Student: The target is thiamine-phosphate synthase, with this sequence: MSGPRRDVGVYLVTDGALADRHGVGVLGVVRAAVHAGVGIVQVRDKDASARDLLALTAAVADAVGDRATVVVDDRLDVALAARHAGHRVAGVHLGQSDVPVTAARALLGPDAHVGLTANTLEHLAAVERLPRGTVDLLGVGVVHPTATKADHPPALGHDGFARLAAATEVRCVAIGGVTLDDVVPLRAAGAAGVAIVSGICAAADPGSAAAAYVTAWGSGTGHGAERGRSTQGDPFLPASSHHGADS

The starting design is a 64-residue minibinder: DDDDDDDDDEAIRKLVDNLMKLARELFPGDDEGFRDFVRFIKDKLKSLPPKVYVAFVKLEDDDD

Predicted starting complex, target first:
């Protein structure tokens, strides 16, 4: 790590139904988004069997290679199986009702990515009590009401996001109803990145949509350099594996 | 009440069950592949409280 680099940038979360809306498909969306500069992809399919999610995860990992970090939504078993099979799967993103993050860290090891949804001060207080290095990234939302996640928590807005991000030292990505116009304000509010589902997955041209989010992210306060690809230590790996913190 | 603590234990039990089911789906008729994956998982589980490892071994025996 060569400096205080904190940025996650644009974070893609896949959705098969949305990706199919214009005939592009999940792999097409992922390839286009990573080519445009998206550095992290969460493979998410709540309805898939473990076997189908594993196959999709492997295909995504193979498609992006070392150009992006790949994590699996919810299914630690799928992430473990993919890693055992030799695929470049960095880890998982977990919700509050999934396997405990301490178990995920123990099973994946110190070099894996462990993300966690945390939407309240109570969630953040719980994270603070964990051993250092257990969680690498928090998903904080929803920012605005969204149909993509039924039963979402109450919307935070930019100010609500800022209050939560200020209450933790763990990097926070903003998720839930995030539009292109939200990117600069969310970065100013302390976001390390923005997680996008429908704005990229459902776009007629996912590559152009992803490029717009990447450009908007880089136009913020000007501290981080825009990244078309990872050219330094992977910012999505645990802080302990990058020791010396972010660049 | 105890239901919240039981939720974490249930999540771990689901993980162990899902790992065994996935091993059987991935390695039909491939005893070596199955045993290799199970060994990999057992080694990982040693990083957790012993009850998790015991639960996994118990599922391995009961699966037959």
């Amino acid at each position: 790590m060569s400096g205080p680099r904190r940025d996650v940038g644009v974070y893609l979360v896949t959705d098969g139904a949305l990706a199919d809306r214009h005939g592009v498909g999940v792999l097409g969306v992922v390839r286009a988004a990573v080519h445009a500069g998206v550095g992290i992809v969460q493979v998410r399919d709540k309805d898939a069997s473990a076997r189908d999610l594993l196959a999709l995860t492997a295909a995504v990992a193979d498609a992006v290679g070392d150009r992006a970090t790949v994590v699996v939504d919810d299914r630690l078993d799928v992430a473990l199986a993919a890693r055992h099979a030799g695929h470049r799967v960095a880890g998982v993103h977990l919700g509050q009702s999934d396997v405990p993050v301490t178990a995920a860290r123990a099973l994946l090891g110190p070099d894996a990515h462990v993300g966690l949804t945390a939407n309240t001060l109570e969630h953040l207080a719980a994270v603070e009590r964990l051993p250092r290095g257990t969680v690498d990234l928090l998903g904080v939302g929803v920012v605005h009401p969204t149909a993509t996640k039924a039963d979402h928590p109450p919307a935070l807005g930019h100010d609500g996001f800022a209050r939560l991000a200020a209450a933790t030292e763990v990097r926070c990505v903003a998720i839930g109803g995030v539009t292109l116009d939200d990117v600069v304000p969310l970065r100013a509010a302390g976001a390390a990145g923005v997680a996008i589902v429908s704005g990229i997955c459902a776009a007629a041209d996912p590559g152009s949509a992803a490029a717009a989010y990447v450009t908007a992210w880089g136009s913020g306060t000007g501290h981080g350099a825009e990244r078309g690809r990872s050219t330094q230590g992977d910012p999505f790996l645990p802080a302990s594996s990058h020791h010396g913190a972010d660049s | 009440d105890d239901d919240d603590d039981d939720d974490d234990d249930e999540a771990i039990r689901k993980l162990v069950d899902n790992l065994m089911k996935l091993a059987r789906e991935l390695f039909p008729g491939d005893d070596e592949g199955f045993r290799d994956f199970v060994r990999f998982i057992k080694d990982k589980l040693k990083s957790l409280p012993p009850k998790v490892y015991v639960a996994f071994v118990k599922l391995e025996d009961d699966d037959d």

Where do they meet?

Tutor: Two binder helices lie against a largely helical site. The first runs past target P100, V99, L76, D77, A50 and L54. The second, with the loop after it, covers target L80, A81, H84, A103, A106 and L107. All structures and binding effects here are computed, and only experiments could confirm them.

Student: Let's compare each binder mutant with the incumbent, the best design so far. What do A11E, L19M and D36A do together?

Tutor: They are predicted to be tolerated, with no gain, so the starting design stays. In the first helix, E11 meets target D98 where alanine met V99, and M19 keeps leucine's contacts with target D77 and L80. In the second, A36 gives up a hydrogen bond to target H84. These effects may be small or may cancel.

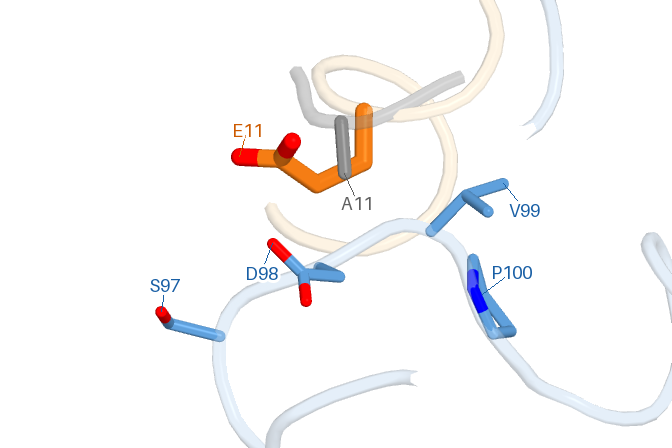
Binder A11E, with the old side chain gray and the new one orange, beside target S97, D98, V99 and P100 in blue. These views use one predicted model apiece and draw its polar contacts as dashes; a bond that most other predictions lack is treated as absent in the text.

Student: What about D8G, in the first helix?

Tutor: Predicted binding is stronger, and this mutant becomes the incumbent. Aspartate rested against target P100, which glycine hardly reaches, and binder L19 loses contact with target L80. These losses don't explain the improvement.

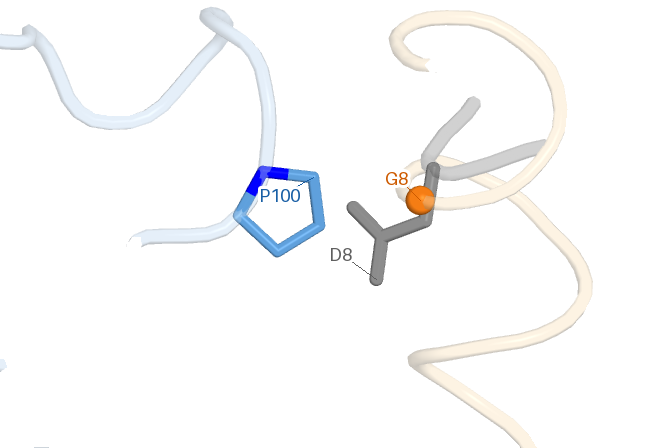
Binder D8G beside target P100.

Student: And F40V, in the second helix?

Tutor: It is strongly disfavored by the calculation. The phenylalanine lies against target L80 and H84, whereas valine only grazes H84. Binder L19, L22 and L48 pick up contacts, but these apparently cannot replace the ring's broad surface.

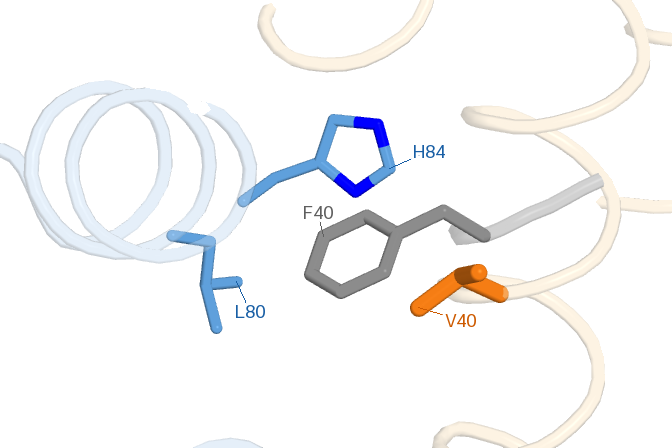
Binder F40V with target L80 and H84.

Student: How does L15W fare?

Tutor: It is expected to reduce affinity greatly. Leucine, in the first helix, sits against target L76 and D77. Tryptophan keeps L76 and reaches L80, V99 and L107, but both it and binder N18 lose D77. The bulky ring may displace the helix, so touching more residues need not mean fitting better.

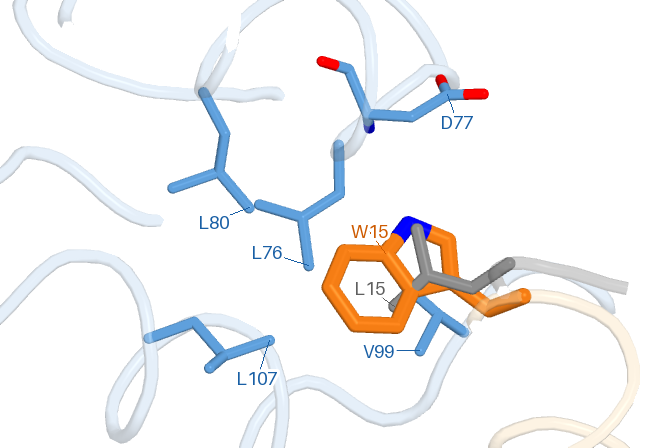
Binder L15W among target L76, D77, L80, V99 and L107.

Student: What happens with D36Q?

Tutor: Predicted binding is about the same, and the incumbent stays. Glutamine loses aspartate's hydrogen bond to target H84 and scarcely meets that residue. As with the mutant containing D36A, this suggests the bond contributes little.

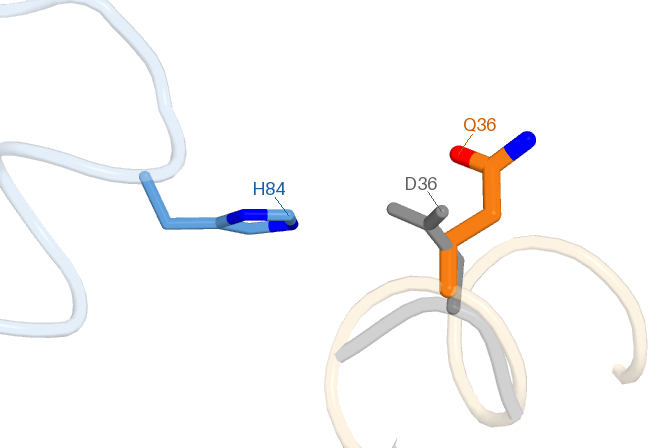
Binder D36Q beside target H84.

Student: And P28W, in the loop between the helices?

Tutor: It is predicted to be tolerated, without benefit, and isn't kept. Neither side chain makes lasting contact with the target. Elsewhere, binder I12 gains target A103 and binder L19 regains target L80, to no evident effect.

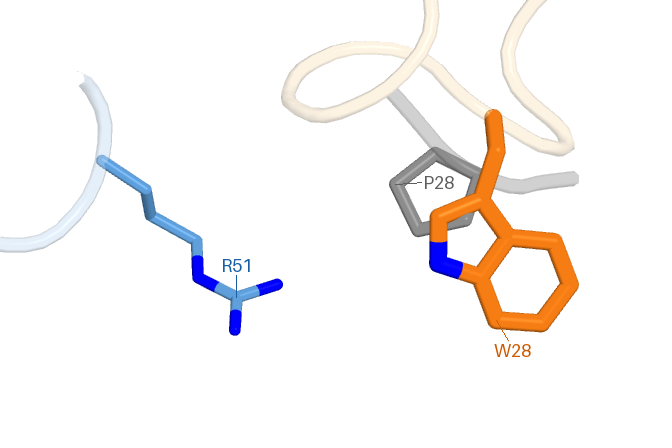
Binder P28W with target R51.

Student: What about L15N, L22W and L48I together?

Tutor: They are predicted to be severely damaging, and the binder can no longer be placed reliably. In the incumbent, L15 meets target L76 and D77, L22 meets target A50, and L48 meets target A103 and L107. Making one leucine polar, enlarging another and reshaping the third could each spoil the fit, but their effects can't be separated.

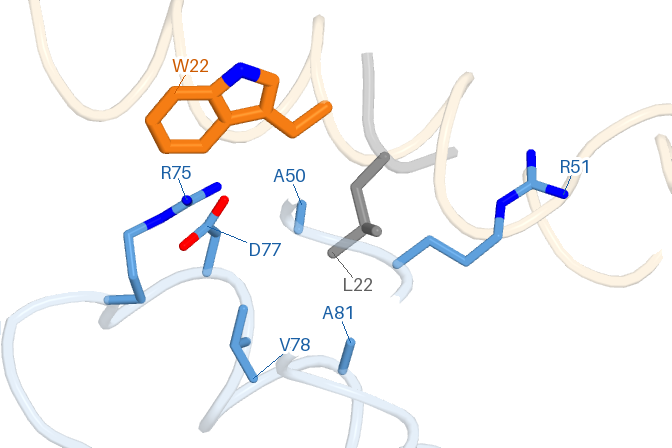
Binder L22W with target A50, R51, R75, D77, V78 and A81.

Student: How about G8D, A11R and D36K?

Tutor: This combination is favored by the calculation and becomes the incumbent. Binder A11 only skimmed the target loop from S97 to P100. Arginine lies along S97 and D98 and hydrogen bonds to the backbone of Q96, and its positive charge may suit the acidic D98. The restored binder D8 meets target P100 again, while K36 loses the hydrogen bond to target H84. Binder I12 and L19 also gain target A103 and L80, respectively. Arginine is a plausible contributor, but no mutant isolates it.

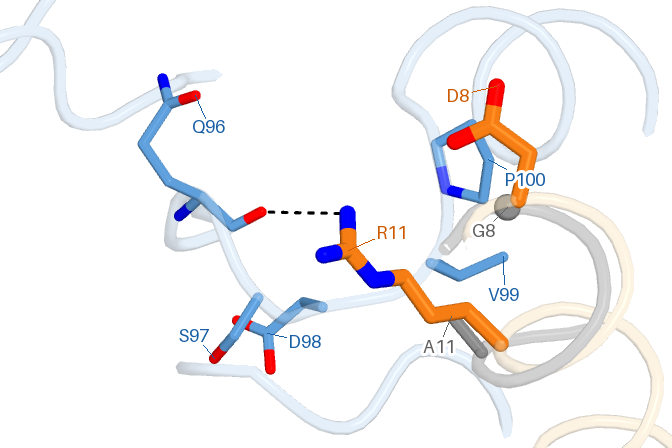
Binder A11R and G8D along target Q96, S97, D98, V99 and P100.

Student: What do D8N, K44M and L48I do?

Tutor: Predicted binding is much weaker. N8 still touches target P100, and M44 adds target L80 to lysine's contact with L107. I48, just past the second helix, keeps target L107 but loses A103. Elsewhere, binder R11 gains a hydrogen bond to the target D98 backbone, the backbone of binder E25 loses its bond to target R51, and binder L19 leaves target L80. Both mutants containing L48I fare badly, which casts suspicion on isoleucine's shape without proving it responsible.

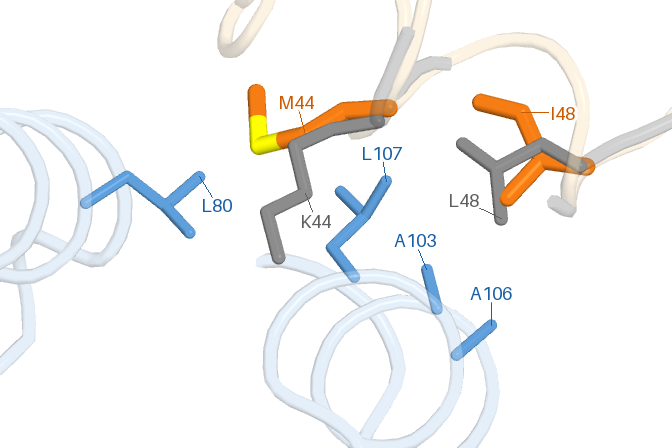
Binder L48I and K44M with target L80, A103, A106 and L107.

Student: And F37V, in the second helix?

Tutor: It is predicted to be highly damaging, leaving no dependable bound arrangement. The phenylalanine covers target A81 and H84, and valine is probably too short to fill that space. With F40V, this suggests that both rings, a helical turn apart, anchor the binder around H84.

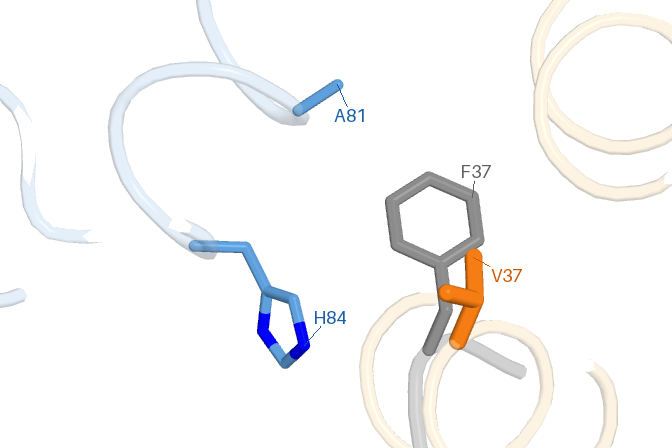
Binder F37V with target A81 and H84.

Student: What does I12M do?

Tutor: It is expected to enhance affinity and is carried forward. Isoleucine, in the first helix, touches target P100 and A103, while methionine keeps only A103. Around it, binder R11 gains target P100, binder I41 replaces L19 against target L80, and binder S47 trades simple contact with target A106 for a hydrogen bond to its backbone. The flexible, unbranched side chain may let both helices settle more comfortably.

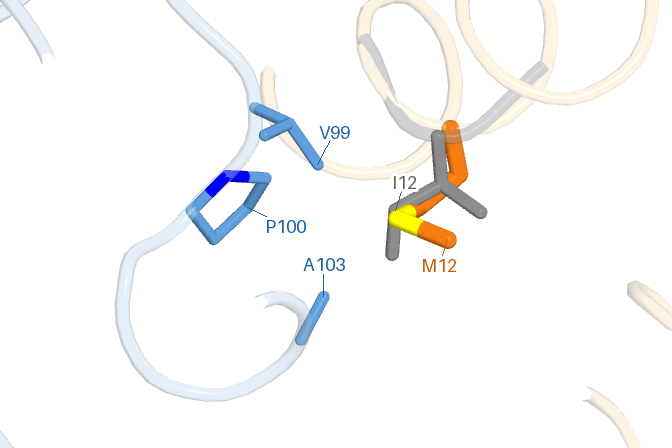
Binder I12M near target V99, P100 and A103.

Student: And N18R, farther along that helix?

Tutor: Predicted affinity is essentially unchanged, so asparagine stays. Arginine preserves the contact with target D77 and adds R75, but that brings two positive charges together. Repulsion may offset the added contact.

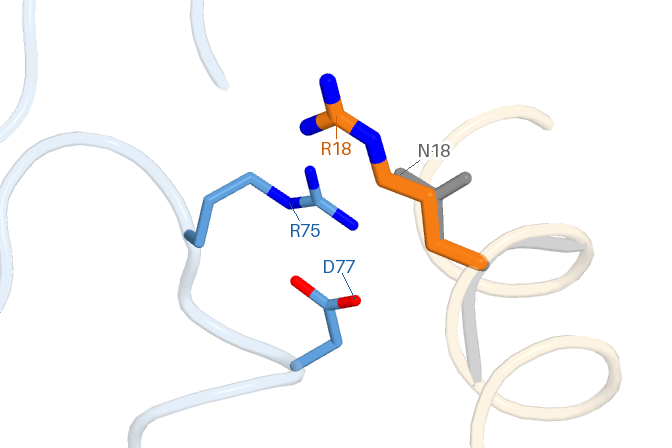
Binder N18R beside target R75 and D77.

Student: What about D8E, M12Q and E25D?

Tutor: The calculation disfavors them. E8 keeps target P100, and Q12 meets P100 instead of A103. D25 loses the hydrogen bond from its backbone to target R51, and binder S47 reverts to touching target A106 without a hydrogen bond. Polar glutamine may suit this nonpolar patch less well than methionine, though the other mutations could share the blame.

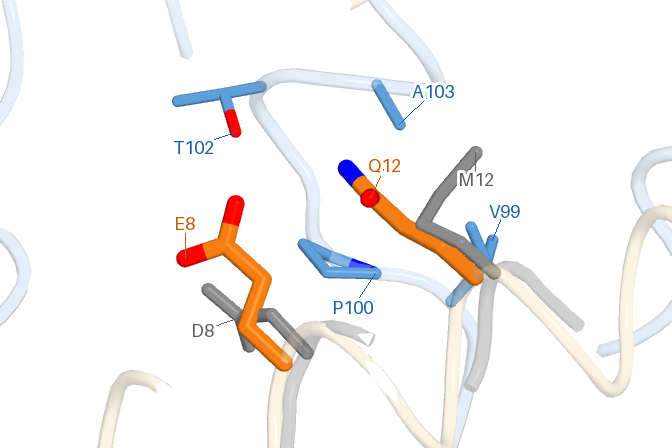
Binder M12Q and D8E with target V99, P100, T102 and A103.

Student: How does K44P fare?

Tutor: It is expected to reduce affinity sharply. Proline touches target L107 as lysine did, and binder L48 gains target A106. However, binder S47 loses its hydrogen bond to A106, and binder R11 loses target P100. Proline lacks the backbone amide hydrogen that helical bonding needs, so it probably distorts the second helix.

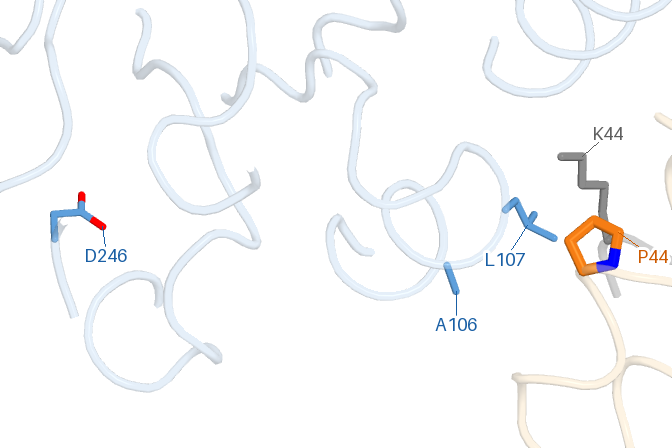
Binder K44P with target A106, L107 and D246.

Student: And N18P, L19N and E25Q together?

Tutor: Predicted binding is far weaker, with no trustworthy placement on the target. In the incumbent, N18 and L19 rest against target D77, and the E25 backbone bonds to target R51. Proline may disrupt the first helix, and asparagine at 19 removes nonpolar surface, but no single mutation can be blamed.

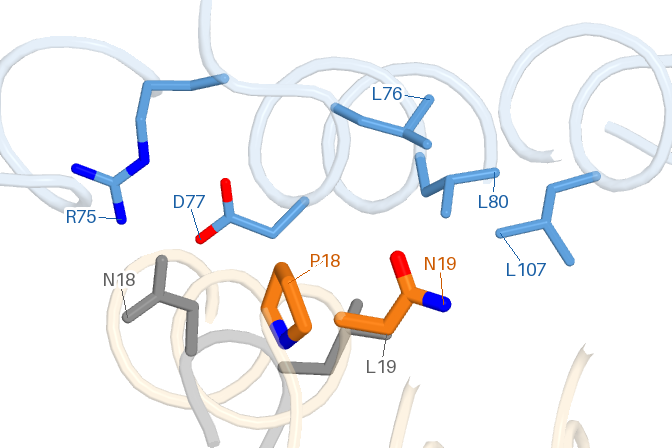
Binder L19N and N18P, overlaid on the earlier design's pose, with target R75, L76, D77, L80 and L107.

Student: What about D1S?

Tutor: It is neutral in the calculation, and the incumbent stands. Neither aspartate nor serine at the binder's N-terminus stays in touch with the target.

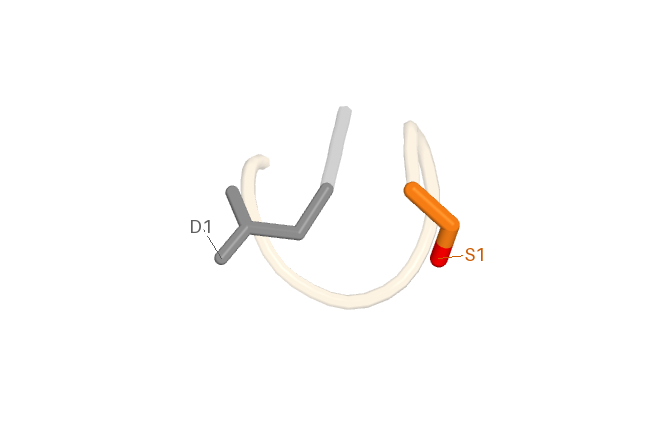
Binder D1S, with no target residue near enough to be drawn.

Student: Which design is best overall?

Tutor: The one carrying A11R, I12M and D36K, with position 8 back at its original aspartate. Its predicted binding is far stronger than the starting design's, and its interface is modelled with confidence. Its sequence is: DDDDDDDDDERMRKLVDNLMKLARELFPGDDEGFRKFVRFIKDKLKSLPPKVYVAFVKLEDDDD

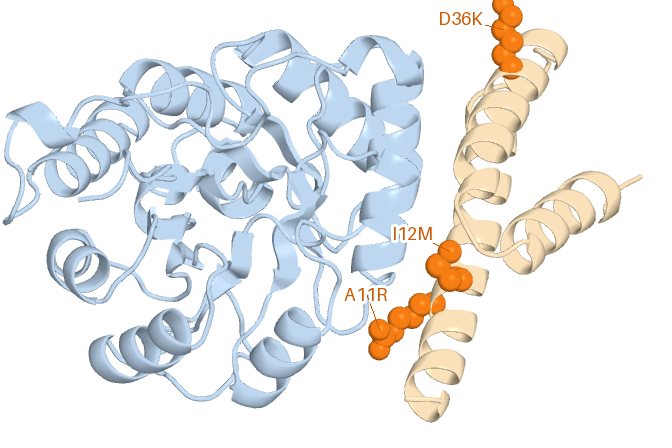
The final complex, with the target pale blue, the binder pale orange and side chains that differ from the start as orange spheres.

Student: So what does this target want from a binder?

Tutor: The predictions favor two intact helices presenting a closely fitted, mostly nonpolar face. Binder F37 and F40 supply large rings over target L80, A81 and H84. Binder position 15 prefers leucine to tryptophan against target L76 and D77, and position 12 prefers methionine to isoleucine beside target A103. Leucines at binder 22 and 48 look worth keeping, as does arginine at 11 along the target loop from Q96 to P100, though that evidence comes from combined mutations. The favored model also has hydrogen bonds from binder S47 to the target A106 backbone, and between the binder E25 backbone and target R51.

Binder positions 1, 28 and 36 appear permissive, and arginine at 18 brings no net gain near target R75. The predictions argue against shrinking either phenylalanine, crowding position 15 or putting proline within the helices, and more tentatively against polar replacements at binder 12, 15 and 19.